# Antibody side chains at the surface of an HPr domain-containing protein

The target is an HPr domain-containing protein from Eubacteriales.

Target sequence: MSKKELVVGTSLVERPIAMLVQTAGRYASELHLQMDNKNINLKSIMGVISIGNLVGHDVVISADGPDEEEALEAIVEFLS

Starting antibody Fv, numbered sequentially along each chain: VH: DVQLQESGPSLVKPSQTLSLTCSVTGDSSSNDSWSWIRKFPGNRLEYMGYVDFEGEGYYNPSLKSRISITRDTSKNQYYLDLNSVTTEDTATYYCANDQFDYWGQGTLVTVSA VL: DIVLTQSPATLSVTPGNSVSLSCRASQSEYSILHWYQQKSHESPRLLIKYASIRASGIPSRFSGSGSGTDFTLSINSVETEDFGMYFCQQITPGTATFGGGTKLEIK

This is the structural model for those sequences.
Amino acid sequence: MSKKELVVGTSLVERPIAMLVQTAGRYASELHLQMDNKNINLKSIMGVISIGNLVGHDVVISADGPDEEEALEAIVEFLS
Amino acid sequence: DVQLQESGPSLVKPSQTLSLTCSVTGDSSSNDSWSWIRKFPGNRLEYMGYVDFEGEGYYNPSLKSRISITRDTSKNQYYLDLNSVTTEDTATYYCANDQFDYWGQGTLVTVSA
Amino acid sequence: DIVLTQSPATLSVTPGNSVSLSCRASQSEYSILHWYQQKSHESPRLLIKYASIRASGIPSRFSGSGSGTDFTLSINSVETEDFGMYFCQQITPGTATFGGGTKLEIK
Repeated sequence: MSKKELVVGTSLVERPIAMLVQTAGRYASELHLQMDNKNINLKSIMGVISIGNLVGHDVVISADGPDEEEALEAIVEFLS
Repeated sequence: DVQLQESGPSLVKPSQTLSLTCSVTGDSSSNDSWSWIRKFPGNRLEYMGYVDFEGEGYYNPSLKSRISITRDTSKNQYYLDLNSVTTEDTATYYCANDQFDYWGQGTLVTVSA
Repeated sequence: DIVLTQSPATLSVTPGNSVSLSCRASQSEYSILHWYQQKSHESPRLLIKYASIRASGIPSRFSGSGSGTDFTLSINSVETEDFGMYFCQQITPGTATFGGGTKLEIK
């Protein structure tokens, strides 16, 4: 399992949240976002679209699986 | 691959509760949420709601006072309860996975006196 | 509340010709839109996810496009197995909405 803390950047202002779910779906690893005591499966459509405004929040991204380092980097890049 | 199958009564009387089970087999590890959808006579589809991985139900506002969707994770089963049914609840009921790429075969429920 | 309006209600086509099916959403805010095919006595089959991505196993003659409130399903060189109902679905926080459907039938 690999993890990274970050503050969600402003790149999400112009990116549809659906692209986050698509990006997560490209990887075999399990992917989760933790924010405000919520733990959200990034491959879950309903889970992701119900998050609300992420910009400026502190989050922890976790990846667990065969491609976890690549998956983690992709999600962190998307959220930066 | 995931397989879903709906089960339950095919005939329910008005004012009773309609109770259905979605049984899931295969590799469901990437799916956290499970949905119920119904198709009325005349080919109209209605999304009813879903249950998330923590067991919290989320419902179409048109059904919110009458619907409950729950789960038993140990059995990999997901349940629909629809209270106080009328003949207008006659439909084919489907369950589907989070990404909507797997659906059960559907079960016809007729509400009739 | 989101309303999805599909047009036309019925589309008659000679096999081999191409068609476009329209889905219009009353709101554009969350653009998670899926397309389904449903034949008689079968479950819905996911064709296009996220407006433009073919689902696994779907032939390349199916494609999706659109932005904002207007979405299109295109079928190039319609085959006889393509006749049936087509539905669009918009997924929003906490729920989803289906369109009324387009029936694709042989001319």

All structures and effects on binding described here come from computational prediction, not from laboratory measurement.

## Heavy-chain CDR1 and the two CDR3 loops

The first variant replaces heavy-chain aspartate 32 with tyrosine and light-chain isoleucine 91 with lysine, and is predicted to be strongly affinity-reducing. In the starting design, heavy-chain Asp32 hydrogen-bonds to target Asn41, while light-chain Ile91 rests on target Ile45 and Met46. The variant cannot be placed reliably on the target. A bulky ring at the polar contact or a charge against the hydrophobic pair could each be responsible.

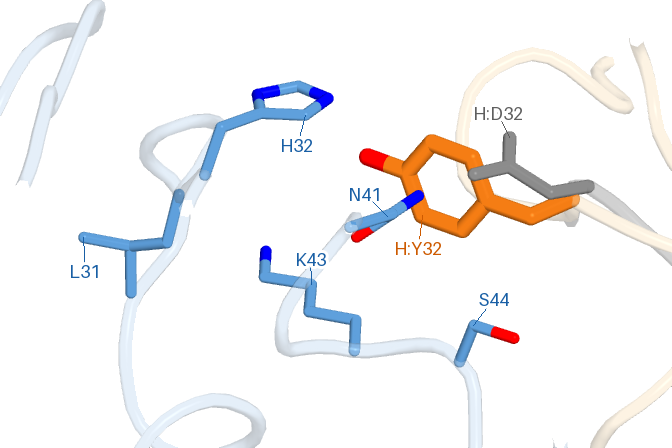
Heavy-chain aspartate 32 to tyrosine, overlaid on the earlier pose near target Asn41, Lys43 and Ser44, with the old side chain gray, the new one orange and target residues blue. Dashes in these pictures mark polar contacts in a single prediction; the description keeps to bonds found in a majority of the models.

Changing heavy-chain aspartate 32 to histidine and heavy-chain glutamine 99 to valine gives a far worse predicted binder. Gln99 normally hydrogen-bonds to the backbone of target Lys43, which a valine side chain cannot do. Two polar contacts are thus disturbed at once, and no dependable pose emerges.

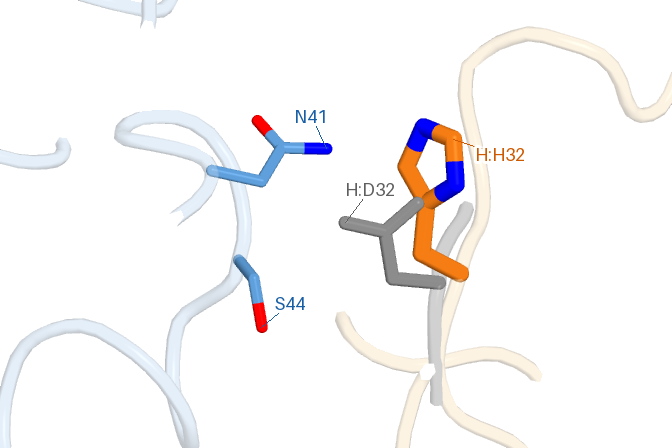
Heavy-chain aspartate 32 to histidine, overlaid on the earlier pose beside target Asn41 and Ser44.

For modelled binding, heavy-chain aspartate 32 to alanine with light-chain proline 93 to glutamine is detrimental. Alanine still touches target Asn41 but offers no hydrogen bond, and glutamine only grazes target Ile49, where proline packed. Heavy-chain Asp98 also loses its hydrogen bonds to target Ser44 and the Ile45 backbone, suggesting that the disturbance spreads.

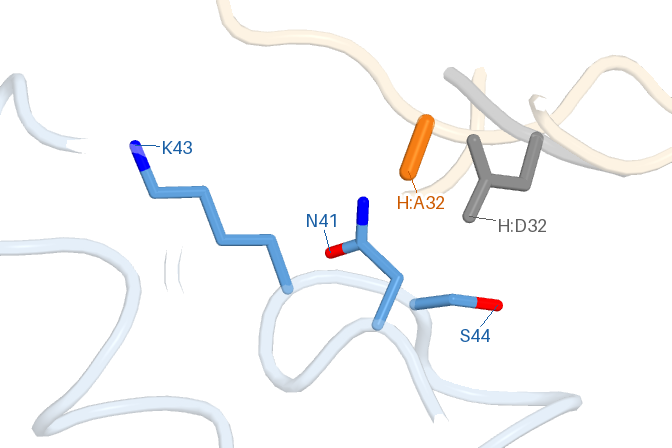
Heavy-chain aspartate 32 to alanine, with target Asn41, Lys43 and Ser44.

The variant with heavy-chain aspartate 98 to phenylalanine and light-chain proline 93 to methionine should bind far less avidly than the starting design. It has no reliable pose. Phenylalanine cannot make either of the aspartate's hydrogen bonds, and methionine removes the rigid ring lying against target Ile49.

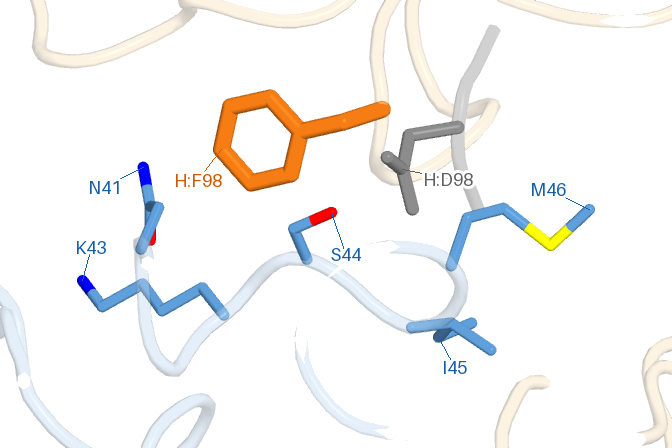
Heavy-chain aspartate 98 to phenylalanine, with target Lys43, Ser44, Ile45 and Met46.

Heavy-chain aspartate 98 to asparagine, together with light-chain isoleucine 91 to glutamine, is classed by the prediction as strongly affinity-reducing. Again the complex is uncertain. Asparagine keeps the shape of aspartate, so its charge may matter, but a polar glutamine facing target Ile45 and Met46 is an equally plausible cause.

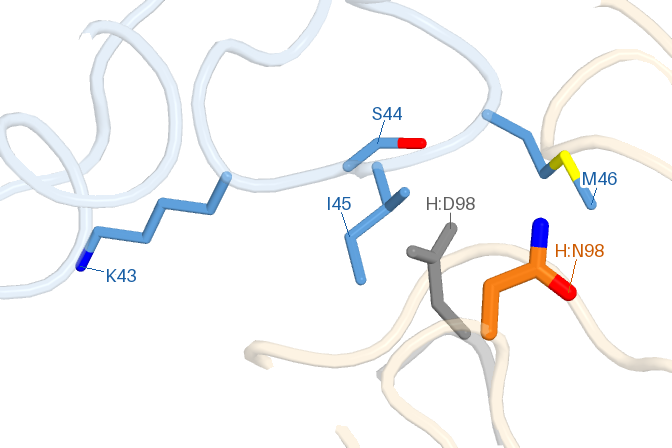
Heavy-chain aspartate 98 to asparagine, overlaid on the earlier pose near target Ser44 and Ile45.

## The heavy chain around target Asn41 and Ser44

Heavy-chain aspartate 32 to asparagine and phenylalanine 53 to leucine yield a worse predicted binder. Asn32 only brushes target Asn41 and Ser44, and Leu53 gives up the phenylalanine's faint contact with target Asn39. Heavy-chain Asp98 also loses its bond to the target Ile45 backbone. A neutral amide appears not to stand in for Asp32 here, although its effect is not isolated.

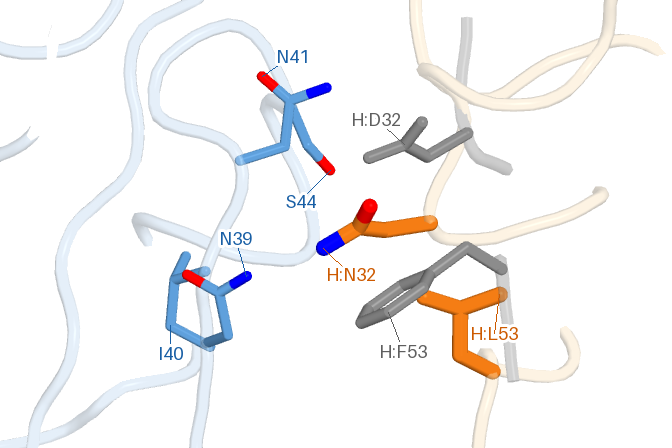
Heavy-chain aspartate 32 to asparagine and phenylalanine 53 to leucine, with target Asn39, Ile40, Asn41 and Ser44.

In the heavy chain, asparagine 31 to aspartate with glutamine 99 to histidine is predicted to be beneficial for binding. His99 preserves the hydrogen bond to the target Lys43 backbone and adds packing on Ile45, as suits a ring that is both polar and flat. Position 31 has no stable target contact before or after. Heavy-chain Asp32 now also packs on target Ser44, and heavy-chain Phe100 on Met46. Both replacements are carried forward in the best design so far.

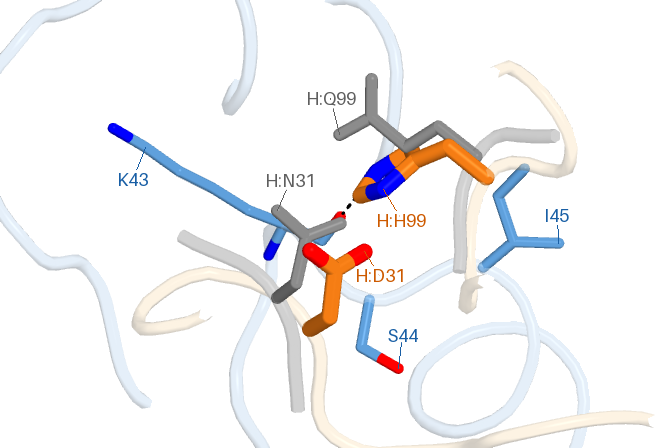
Heavy-chain glutamine 99 to histidine and asparagine 31 to aspartate, with target Lys43, Ser44 and Ile45.

With heavy-chain aspartate 98 to phenylalanine and light-chain threonine 95 to phenylalanine, the antibody is expected to bind far less avidly than the best design so far. Thr95 has only marginal contact with target Met46, whereas Asp98 supplies two hydrogen bonds. As with the earlier replacements of Asp98, no trustworthy pose results, which points toward the loss of the aspartate.

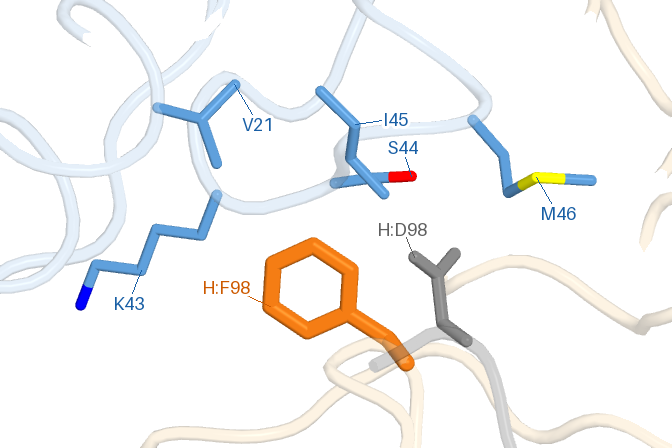
Heavy-chain aspartate 98 to phenylalanine, with target Val21, Lys43, Ser44, Ile45 and Met46.

The combination of heavy-chain serine 30 to proline and serine 33 to glutamate is computed to be affinity-enhancing. The longer Glu33 exchanges the serine's packing on target Met46 for a hydrogen bond to Ser44, while Pro30 loses a slight contact with target Asn41. The loop's contacts are redistributed: heavy-chain Asp32 releases target Asn41 and Ser44, and heavy-chain Asp31 now hydrogen-bonds to target His32 and, through its backbone, to Asn41. These bonds seem to outweigh the new proximity of Asp31 to the like-charged target Glu30. Both replacements are retained.

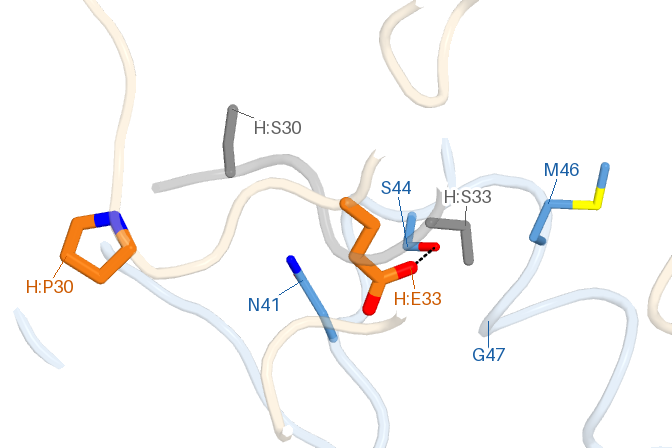
Heavy-chain serine 33 to glutamate and serine 30 to proline, with target Asn41, Ser44, Met46 and Gly47.

## The CDR2 loops and their neighbours

Light-chain tyrosine 50 to histidine and threonine 95 to phenylalanine make a worse binder in the prediction. The tyrosine spans Ala18 and Gln22 on a target helix, but the smaller histidine holds only Gln22. Phe95 engages target Met46 no better than threonine, so it apparently offers no compensation.

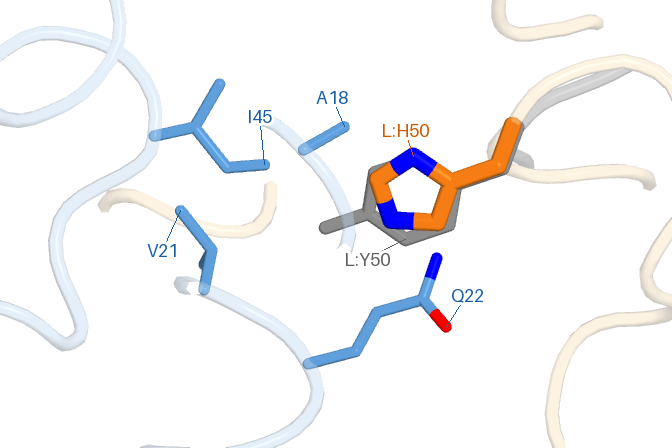
Light-chain tyrosine 50 to histidine, with target Ala18, Val21, Gln22 and Ile45.

For predicted binding, heavy-chain tyrosine 50 to phenylalanine with phenylalanine 53 to methionine is highly detrimental. Phe50 keeps the contact with target Met46. By this stage Phe53 lies across target His32, Asn39, Ile40 and Asn41, and methionine retains only His32 and Asn41, suggesting that this strand surface prefers a broad ring. Light-chain Tyr50 gains contact with target Ile45, but hydrogen bonds disappear between heavy-chain Glu54 and target Asn39, and between heavy-chain Asp98 and the target Ile45 backbone.

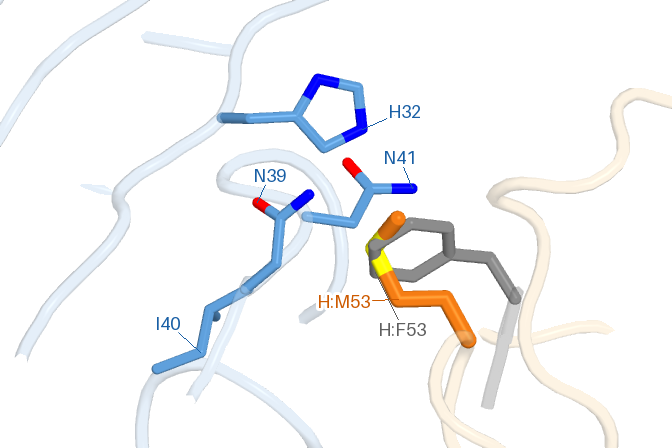
Heavy-chain phenylalanine 53 to methionine, with target His32, Asn39, Ile40 and Asn41.

A variant with heavy-chain tyrosine 50 to aspartate and light-chain tyrosine 50 to leucine should bind less avidly than the best design so far. The short, charged aspartate scarcely reaches target Met46, and leucine only skims target Ala18 and Gln22. Heavy-chain Glu54 also loses its bond to target Asn39. Reduced packing at both replaced positions probably contributes.

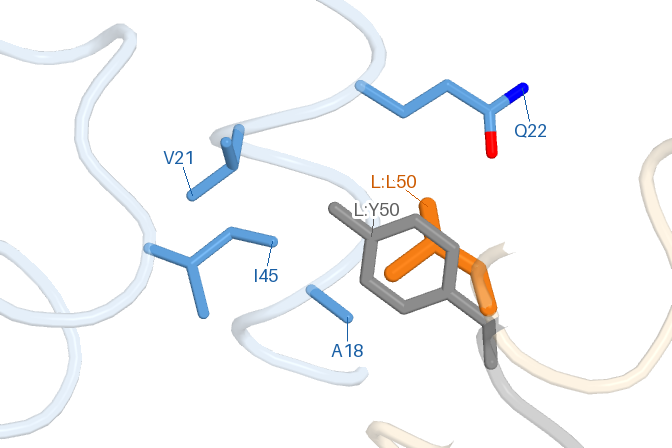
Light-chain tyrosine 50 to leucine, with target Ala18, Val21, Gln22 and Ile45.

Heavy-chain glutamate 54 to glycine with phenylalanine 100 to tyrosine is predicted to be roughly affinity-neutral. Glycine forfeits the hydrogen bond to target Asn39, and Tyr100 loses what has become a marginal contact with Met46. Meanwhile heavy-chain Ser29 bonds to target Glu30 and heavy-chain Asp31 packs on target His32, so the losses are either minor or offset. Neither replacement is kept.

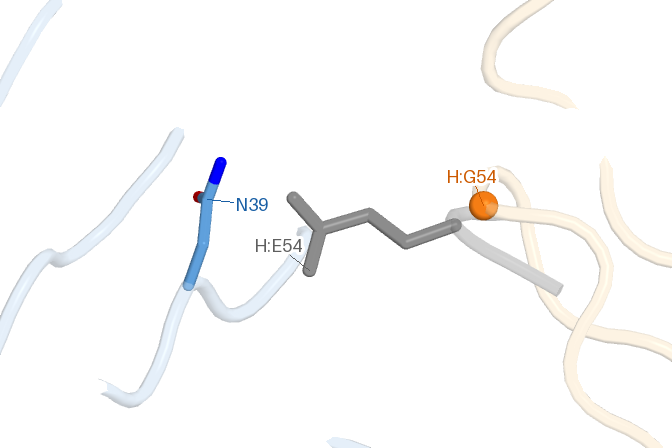
Heavy-chain glutamate 54 to glycine, with target Asn39.

Heavy-chain tyrosine 50 to glutamine and light-chain leucine 33 to phenylalanine produce a better predicted binder. The uncharged glutamine still packs on target Met46, while light-chain position 33 has no persistent target contact in either form. Heavy-chain Tyr58 now packs on target Met46 and Ser50, and the light-chain Gly94 backbone bonds to target Ser50. In exchange, heavy-chain Tyr47, Glu54 and Asp98 lose their respective packing on target Met46, bond to Asn39 and packing on Ser44. The slimmer glutamine may let the helix settle differently, though an indirect effect of Phe33 is also possible. Both are carried forward.

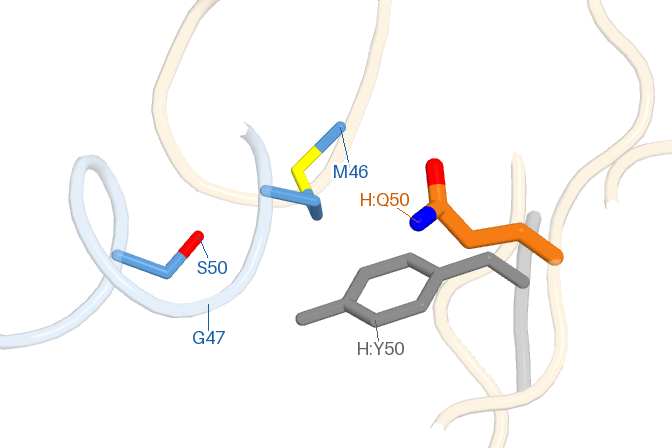
Heavy-chain tyrosine 50 to glutamine, with target Met46, Gly47 and Ser50.

Heavy-chain phenylalanine 53 to valine with light-chain isoleucine 91 to valine is highly detrimental to modelled binding. Val53 leaves the target strand surface altogether, Val91 turns packing on target Ile45 into glancing contacts, and heavy-chain Tyr58 loses target Ser50. Both valines appear too short for the surfaces they face.

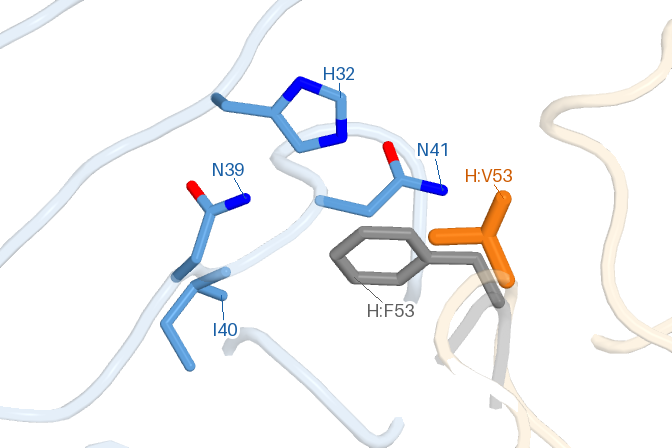
Heavy-chain phenylalanine 53 to valine, with target His32, Asn39, Ile40 and Asn41.

## What the target asks of a binder

The best design overall carries heavy-chain Pro30, Asp31, Glu33, Gln50 and His99 with light-chain Phe33. It has a confidently modelled interface and is predicted to bind far better than the starting design.

Final sequence: VH: DVQLQESGPSLVKPSQTLSLTCSVTGDSSPDDEWSWIRKFPGNRLEYMGQVDFEGEGYYNPSLKSRISITRDTSKNQYYLDLNSVTTEDTATYYCANDHFDYWGQGTLVTVSA VL: DIVLTQSPATLSVTPGNSVSLSCRASQSEYSIFHWYQQKSHESPRLLIKYASIRASGIPSRFSGSGSGTDFTLSINSVETEDFGMYFCQQITPGTATFGGGTKLEIK

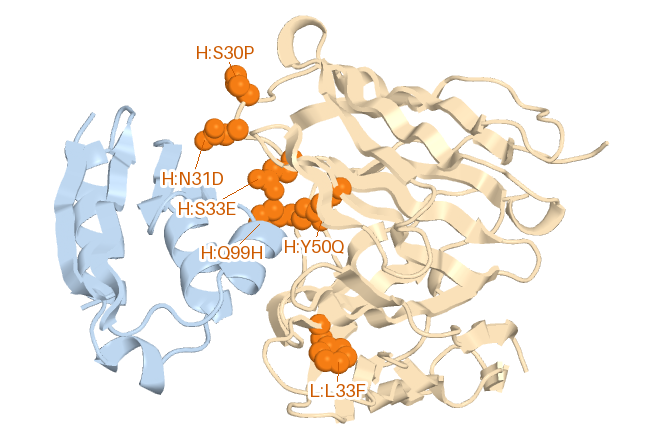
The final complex, with the target pale blue, the binder pale orange and side chains that differ from the start as orange spheres.

The predictions favor hydrogen-bonding partners along target His32, Asn41, Lys43 and Ser44, supplied here by acidic residues at heavy-chain 31 and 33 and histidine at heavy-chain 99. Beside them, the target strands favor a broad aromatic ring at heavy-chain 53.

On the target helices, the predictions favor uncharged packing. Light-chain Ile91, Pro93 and Ile32 cover target Ile45 and Ile49, heavy-chain Gln50 and Tyr58 cover Met46, and light-chain Tyr50 spans Ala18 and Gln22. Target Ser50 takes a backbone hydrogen bond from light-chain Gly94.

The changes to avoid, on the same predictions, are nonaromatic residues at heavy-chain 53, smaller ones at light-chain 50, polar or shorter ones at light-chain 91, and aspartate at heavy-chain 50. Heavy-chain Asp32 and Asp98 are also safest left alone: neither is among the final design's main contacts, yet every variant replacing them is predicted to bind worse. Because all replacements come in pairs, these preferences remain inferences about individual positions.